# Mutating a nanobody against a Pseudoalteromonas tunicata protein

The target is a putative orphan protein from Pseudoalteromonas tunicata.

Target sequence: MDRRTLLKKIVLFDKPEEAFCELGNFARLSKEDALLVDKNILCDVLTLYLNQQITDEDLKDWAAFVECNDEINCTLIEDFIFALANNEMIGGINSNSIVLMLTLCK

Starting nanobody, numbered sequentially rather than by an antibody scheme: QVQLQESGGGLVQAGGSLRLSCVASGRITSGDAMVWFRQAPGKERKFVAAITGGDTVYAESVKGRFTISRDNAKNTVHLQMNSLKPEDTAVYYCHSHRYDTGAEYWGKGTQVTVSS

Predicted complex (target, then binder):
Amino acid sequence: MDRRTLLKKIVLFDKPEEAFCELGNFARLSKEDALLVDKNILCDVLTLYLNQQITDEDLKDWAAFVECNDEINCTLIEDFIFALANNEMIGGINSNSIVLMLTLCK
Amino acid sequence: QVQLQESGGGLVQAGGSLRLSCVASGRITSGDAMVWFRQAPGKERKFVAAITGGDTVYAESVKGRFTISRDNAKNTVHLQMNSLKPEDTAVYYCHSHRYDTGAEYWGKGTQVTVSS
Repeated sequence: MDRRTLLKKIVLFDKPEEAFCELGNFARLSKEDALLVDKNILCDVLTLYLNQQITDEDLKDWAAFVECNDEINCTLIEDFIFALANNEMIGGINSNSIVLMLTLCK
Repeated sequence: QVQLQESGGGLVQAGGSLRLSCVASGRITSGDAMVWFRQAPGKERKFVAAITGGDTVYAESVKGRFTISRDNAKNTVHLQMNSLKPEDTAVYYCHSHRYDTGAEYWGKGTQVTVSS
């Protein structure tokens, strides 16, 4: 297990509390080695919301985490991340707004 | 007030096809998303497919086999299900979220059973 793998678990909601507890055991990633969070990961996370596995608040917090973390590169999806973190712009996080986001994410 | 009613479910052999319909009684605009979910026995409800403004999205497990379409004149959404597998067995629900009020609408569901 390395730090990149732990960050990916957190980003995908794969036992994230355990992964957070383990992060301190590993040196921080450089900017050049940052975890890439792309449209595939975004689509997976949006689908977790639609499947009711995470809440709208979880998705907002996820977007803020991804945006503010120096070890994560979200430049390919930054407009989506901004919209999720500031979701009043899209009428809130709900099935209508998330389905629309998925159609744009393809 | 919107009411959603699904139809077209039934028993089919693996490899077969079914076409589900969801009729809305009330105003639904083309911009409102219409979504199909399914719930297998003892499992959580999962996203299947959605349509908004003519654009479609699918869960990975059904891509290439299922097609969602919308007939706005009849206030109806269809789910064409081809190459059905036993794991597609579930109650299929139609869902809409009204953008202007935040209200959510669910149909009663229609049972799809795929035998091996």

Every structure and every change in binding described here is a computed prediction, not a measurement.

## Round 1: A50L

The predicted verdict on A50L in the binder is that binding worsens. In the starting design, A50 of the CDR2 loop rests against V99, on a target helix. With leucine there, the nanobody can no longer be placed reliably on the target. Leucine is hydrophobic like alanine but much larger, so the likely problem is lack of room. The starting design remains the incumbent, the best design so far.

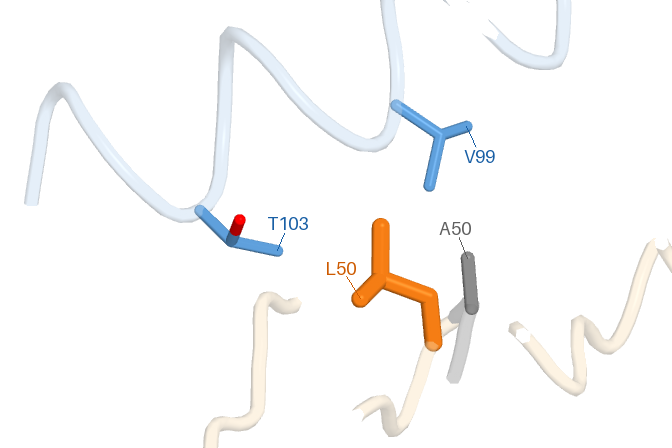
A50L is shown with target V99 and T103, the old side chain in gray, the new one in orange and the target's residues in blue. These views use one predicted model apiece and draw its polar contacts as dashes; the text goes by what most predictions agree on, which may be fewer bonds.

## Round 2: D32G

With the incumbent as the baseline, D32G lowers predicted affinity. D32, in CDR1, only grazes target N96, yet the mutant has no well-defined binding position. So faint a contact does not explain the loss, though glycine may make the loop too flexible. D32 stays.

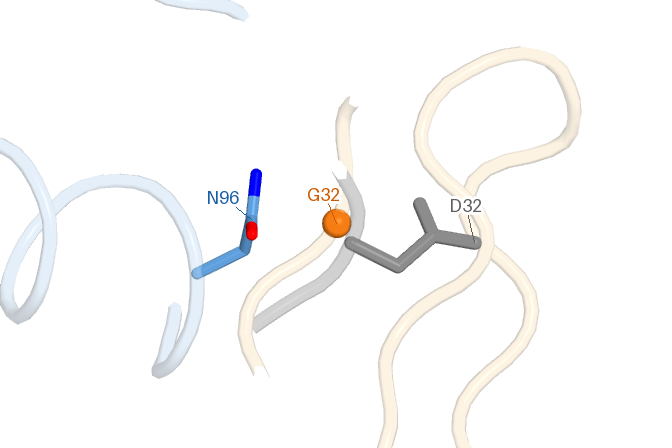
The binder's D32G is shown beside target N96.

## Round 3: T56P

In this binder, T56P is expected to reduce binding. T56, in CDR2, makes marginal contact with target T103, and the proline variant yields no dependable complex. Proline restricts the backbone and removes its amide hydrogen, so it may distort the loop. The mutation is dropped.

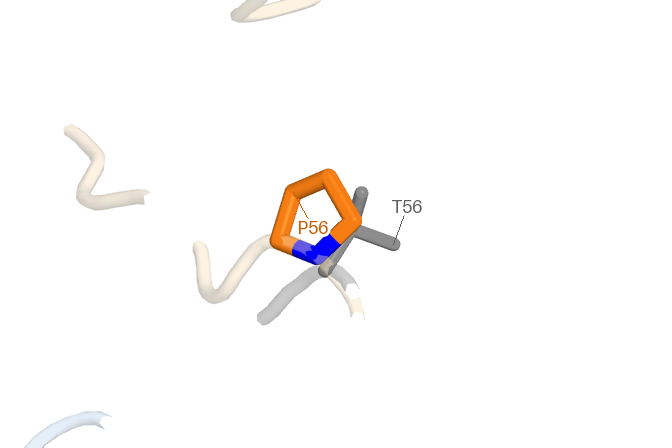
The binder's T56P is shown with no target residue near enough to draw.

## Round 4: G31S, D32Q and H95L

Owing to G31S, D32Q and H95L together, the modelled complex weakens. The binder's G31 and D32 only brush target N96, whereas H95, in CDR3, hydrogen-bonds to target S95. The mutant's placement is uncertain. A leucine side chain cannot form that bond, which makes H95L a reasonable suspect, but its effect cannot be separated from the CDR1 changes. None is kept.

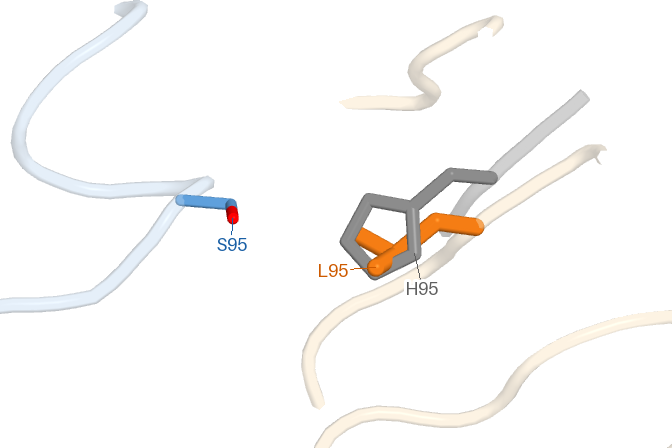
The binder's H95L is shown beside target S95.

## Round 5: D32Y, A33D and T56H

Relative to the incumbent, the variant with D32Y, A33D and T56H is predicted to bind worse. A33, in CDR1, nestles against target N96 and V99 and hydrogen-bonds to N96 through its backbone, while binder D32 and T56 hardly reach the target. No convincing arrangement emerges for the variant. Burying an aspartate beside a valine could be costly, although either new ring may also interfere. The incumbent stands.

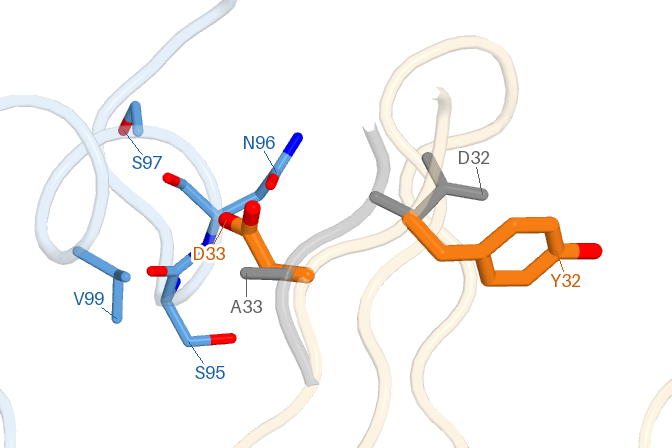
A33D and D32Y are laid onto the earlier design's pose, with target S95, N96, S97 and V99.

## Round 6: G31F, T52S and D55Y

For G31F, T52S and D55Y, the computed verdict is poorer binding. In the incumbent's CDR2, T52 lies against target L100 and D55 against target T103, while G31 skims target N96. How the mutant would sit is unclear. It loses a methyl group at 52 and a charge at 55 and gains bulky rings at 31 and 55, any of which could be responsible. All three are discarded.

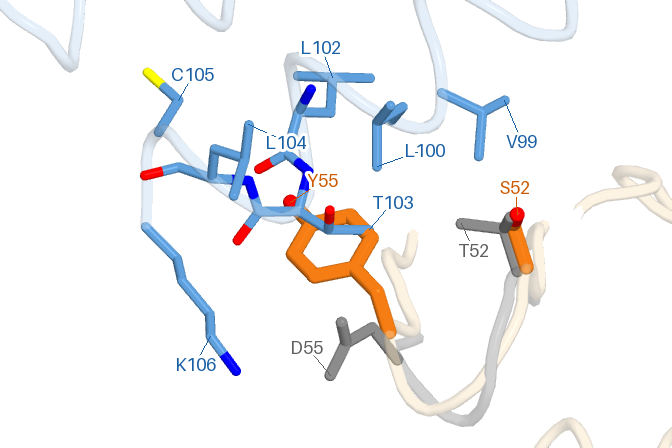
D55Y and T52S are overlaid on the earlier design's pose, near target residues including V99, L100, T103 and K106.

## Round 7: I28S and T52Y

Taking the incumbent as the baseline, I28S with T52Y lowers the expected affinity. I28, in CDR1, has no lasting contact with the target, while T52 meets target L100. The pair leaves the binding geometry unresolved. Tyrosine may be too large to fit against the helix, but an effect of I28S on loop shape cannot be excluded. Neither goes forward.

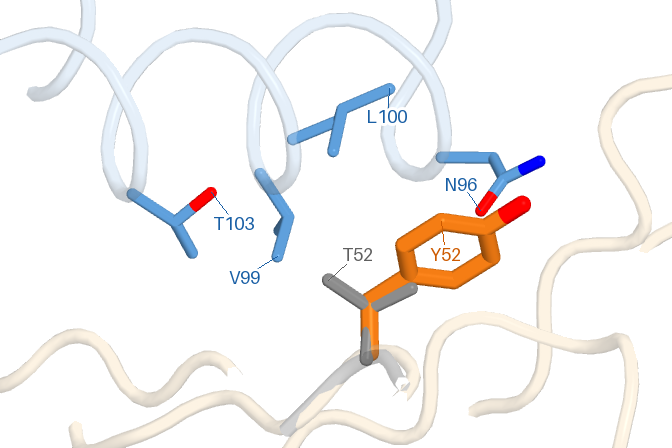
T52Y is placed on the earlier design's pose, with target N96, V99, L100 and T103.

## Round 8: D55L

In this binder, D55L reduces predicted binding. D55 leans on target T103, and with leucine in its place no trustworthy complex appears. The two side chains are similarly branched, which suggests that this position needs aspartate's charge or polarity as well as its shape. D55 is retained.

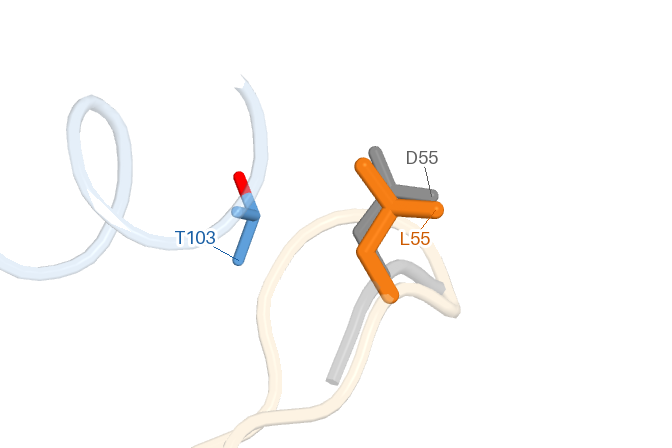
The binder's D55L is shown beside target T103.

## Round 9: G31K

Owing to G31K, the complex is predicted to weaken. G31 has only a glancing contact with target N96, and the lysine variant cannot be positioned with confidence. The contacts offer no clear cause; perhaps this part of CDR1 accommodates a long, charged side chain poorly. The starting design is still the incumbent.

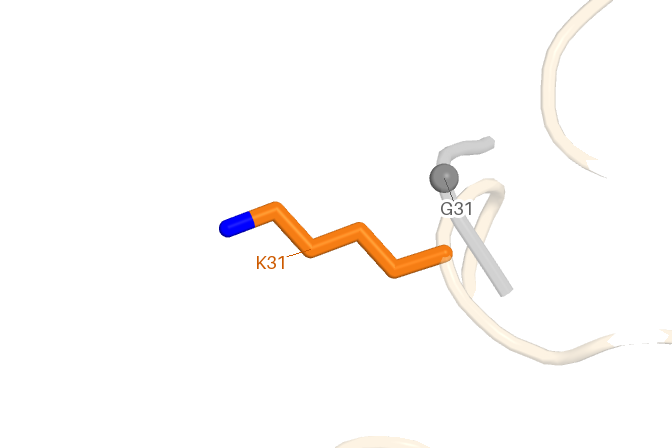
The binder's G31K is shown with no target residue within drawing distance.

## Round 10: T52I

Relative to the incumbent, T52I is predicted to bind better. Threonine touches target L100, whereas isoleucine covers both V99 and L100. Elsewhere, the backbone of binder G31 gains a hydrogen bond to target N96.

Isoleucine keeps threonine's branching next to the backbone but replaces the hydroxyl with an ethyl group. That modest hydrophobic extension plausibly suits the adjacent valine and leucine without the bulk of a tyrosine. T52I is carried forward in the new incumbent.

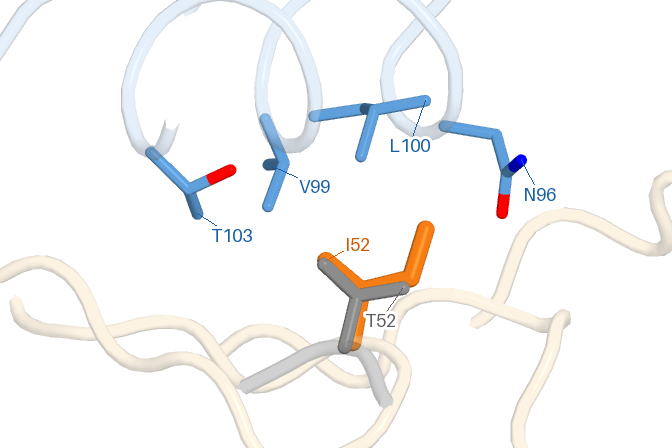
The binder's T52I is shown with target N96, V99, L100 and T103.

## Round 11: H97Q

The predicted verdict on H97Q is that binding holds about steady. H97, in CDR3, sits against target N94 and N96. Glutamine keeps the N94 contact but shifts from N96 to target S95, hydrogen-bonding to its backbone. The gain and loss seem to cancel, a reminder that a new hydrogen bond need not bring a net benefit. The incumbent keeps H97.

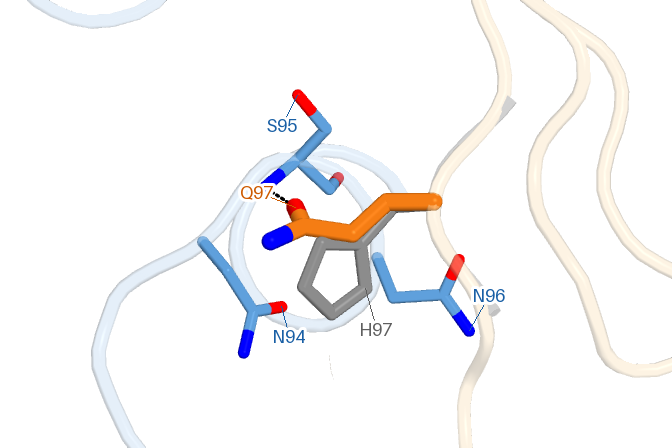
The binder's H97Q is shown with target N94, S95 and N96.

## Round 12: T56S, H97N and R98L

With the incumbent as the baseline, T56S, H97N and R98L together raise computed affinity. Binder N97 preserves histidine's contacts with target N94 and N96 and adds a hydrogen bond to the N96 backbone. Where T56 scarcely met target T103, S56 bonds through its own backbone to target K106. Position 98, in CDR3, has no consistent target contact before or after, and binder G31 loses its bond to N96.

The new bonds may outweigh the lost one, but this round cannot assign credit to any single mutation. All three join T52I in the incumbent.

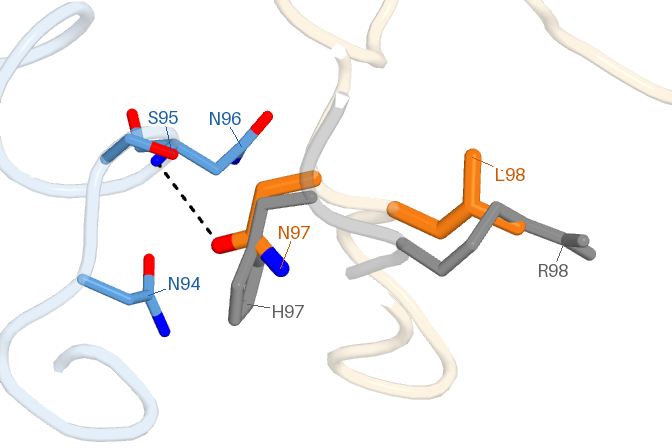
The binder's H97N and R98L are shown with target N94, S95 and N96.

## Round 13: G31S

In this binder, G31S leaves predicted binding essentially unaltered. A light touch on target N96 becomes a hydrogen bond from the serine's backbone, a type of bond that glycine also makes in round 10. Comparison with G31K suggests that a small side chain is tolerated here, though it brings no evident advantage. G31 stays.

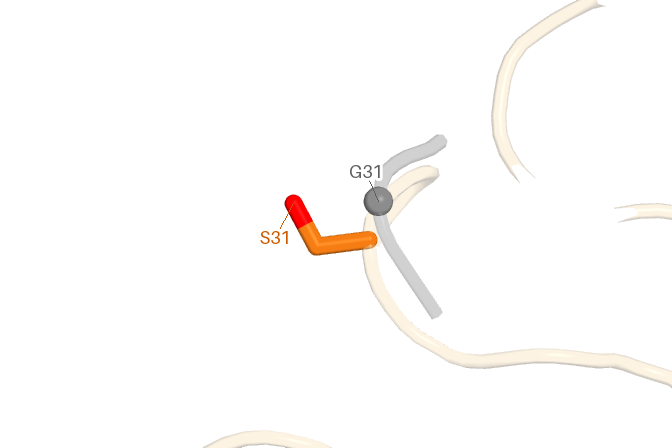
The binder's G31S is shown with no target residue close enough to include.

## Round 14: G53L and S56W

Owing to G53L and S56W, both in CDR2, the modelled complex strengthens. G53 has no regular contact with the target, and L53 just reaches target L100. W56 keeps the backbone bond to target K106. Bonding around target N96 also shifts: the backbones of binder G31 and N97 gain hydrogen bonds to it, while that of A33 lets go.

The new side chains add little direct contact, so they may act by adjusting how the loops sit. Their separate contributions are unknown, and both enter the incumbent.

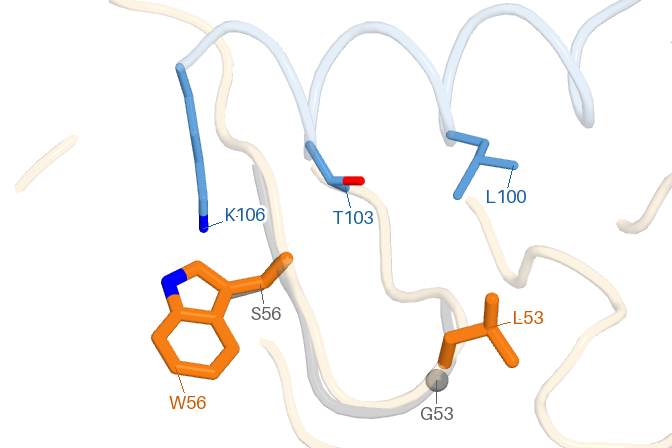
The binder's S56W and G53L are shown with target L100, T103 and K106.

## Round 15: D55R and N97L

Relative to the incumbent, the variant with D55R and N97L is expected to bind far worse. By now, binder D55 forms a salt bridge with target K106 as well as touching T103. Binder N97 contacts target N94 and hydrogen-bonds with N96 through both backbone and side chain.

The variant has no credible docking position. Arginine would put a positive charge near the lysine, and leucine cannot replace asparagine's side-chain bond, so either or both could account for the large loss. Neither is adopted.

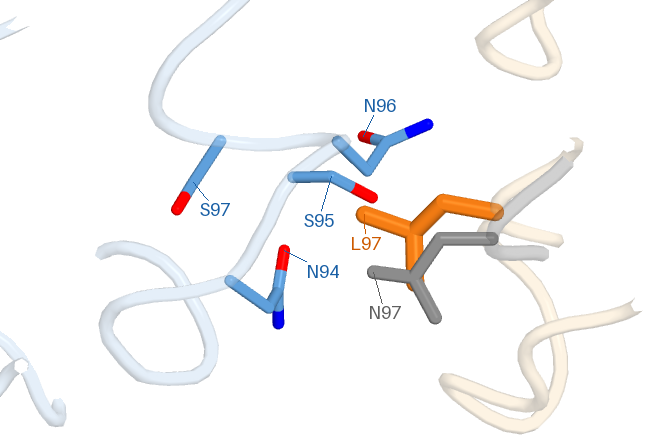
N97L is laid onto the earlier design's pose, with target N94, S95, N96 and S97.

## Round 16: I52E

For I52E, the computed verdict is weaker binding. Like isoleucine, glutamate contacts target V99 and L100. It also reaches target N96, hydrogen-bonding to it and to the L100 backbone, while binder N97 picks up contact with target S95 and a bond to its backbone.

The added contacts therefore do not explain the result. A likely reason is that stripping water from a carboxylate beside hydrophobic residues costs more than the new bonds repay. I52 stays.

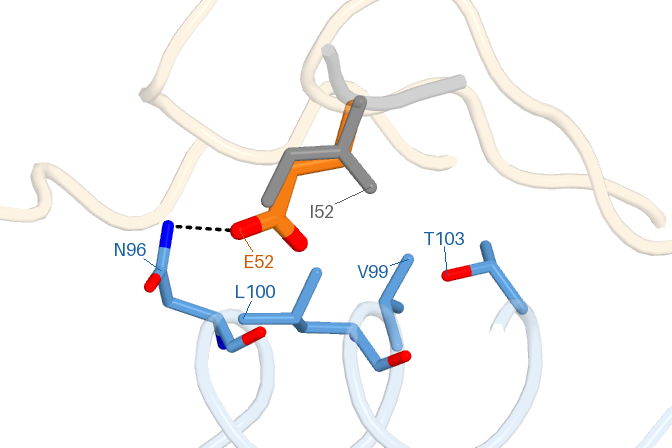
The binder's I52E is shown with target N96, V99, L100 and T103.

## Round 17: I52R, D55N and Y99S

Against the incumbent baseline, I52R, D55N and Y99S sharply lower predicted affinity. Beforehand, I52 covers target V99 and L100, D55 pairs with target K106, and Y99 of CDR3 grazes target N96. Afterwards, no reliable interface can be described. Arginine brings charge to a hydrophobic patch and asparagine cannot form a salt bridge. Both concerns fit earlier rounds, but losing the tyrosine ring may matter too. The incumbent is unchanged.

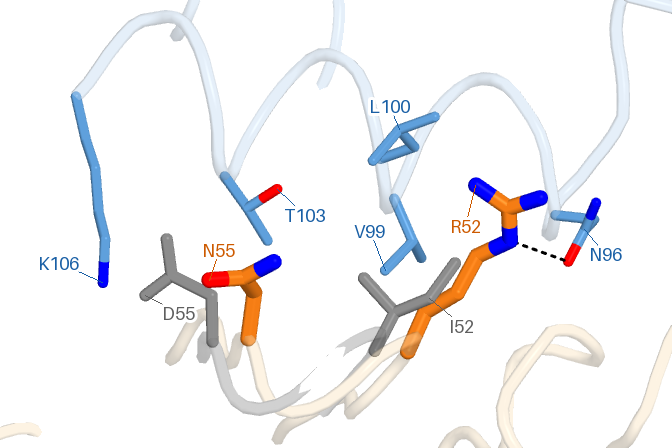
The binder's I52R and D55N are shown with target N96, V99, L100, T103 and K106.

## Round 18: N97Q

In this binder, N97Q is predicted to reduce binding. Glutamine still touches target N94 but gives up asparagine's packing and hydrogen bonds with N96, bonding instead to the backbone of target S95. Binder A33 regains its backbone bond to N96 as G31 loses its own.

Glutamine carries the same amide on a side chain one carbon longer, and it turns toward S95 here just as in round 11. It roughly matches histidine there but falls short of asparagine here, suggesting that the shorter amide fits N96 better. N97 stays.

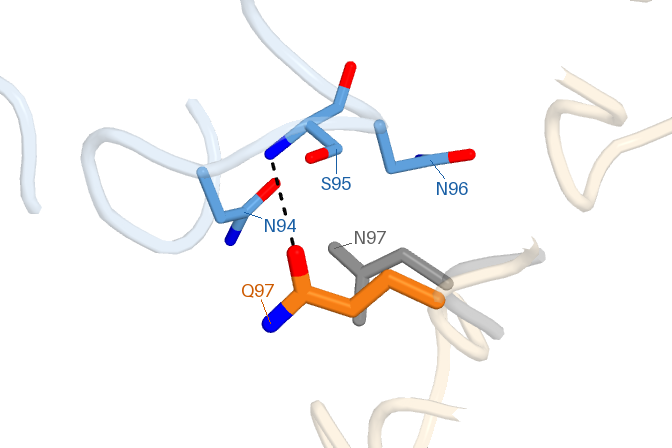
The binder's N97Q is shown with target N94, S95 and N96.

## The resulting design and what this target wants

The best design overall is the incumbent from round 14, which differs from the start by T52I, G53L, T56W, H97N and R98L. It is predicted to bind far better than the starting nanobody, with moderate confidence in the modelled interface.

Final sequence: QVQLQESGGGLVQAGGSLRLSCVASGRITSGDAMVWFRQAPGKERKFVAAIILGDWVYAESVKGRFTISRDNAKNTVHLQMNSLKPEDTAVYYCHSNLYDTGAEYWGKGTQVTVSS

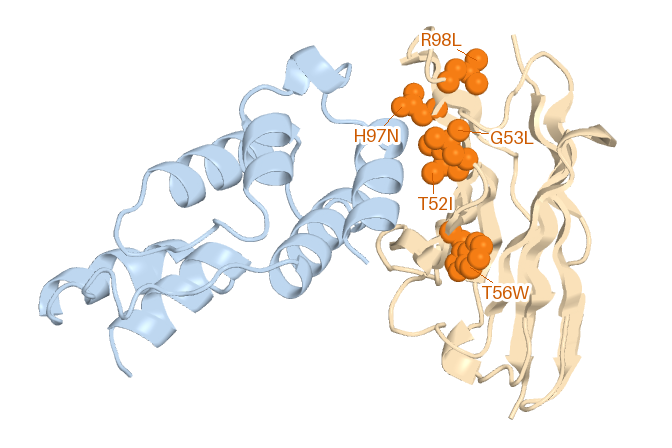
The whole final complex is shown with the target in pale blue, the binder in pale orange and the side chains that differ from the start as orange spheres.

The predictions favor closely fitted hydrophobic side chains against the target helix bearing V99, L100, L102 and T103. The binder supplies small alanines at 33 and 50, valine at 57 and isoleucine at 52, the only improvement isolated as a single mutation. Framework K46 and F47, never varied, extend the interface to target L50 and N51.

On either side of this patch, the predictions favor specific polar partners. Target N94, S95 and N96 are met by binder H95, a short amide at 97 and the backbone of a small residue at 31. Target K106 is met by the negative charge of binder D55 and the backbone at 56. The binder's L53, W56 and L98 are supported only as parts of combinations.

The predictions argue against charge at 52, leucine at 50 or 55, lysine at 31, glycine at 32, proline at 56 and a longer amide at 97. Every variant lacking D55 is predicted to bind worse. Overall, they favor keeping that aspartate, covering target V99 and L100 with hydrophobic side chains of modest size, and preserving the hydrogen bonding around target N96.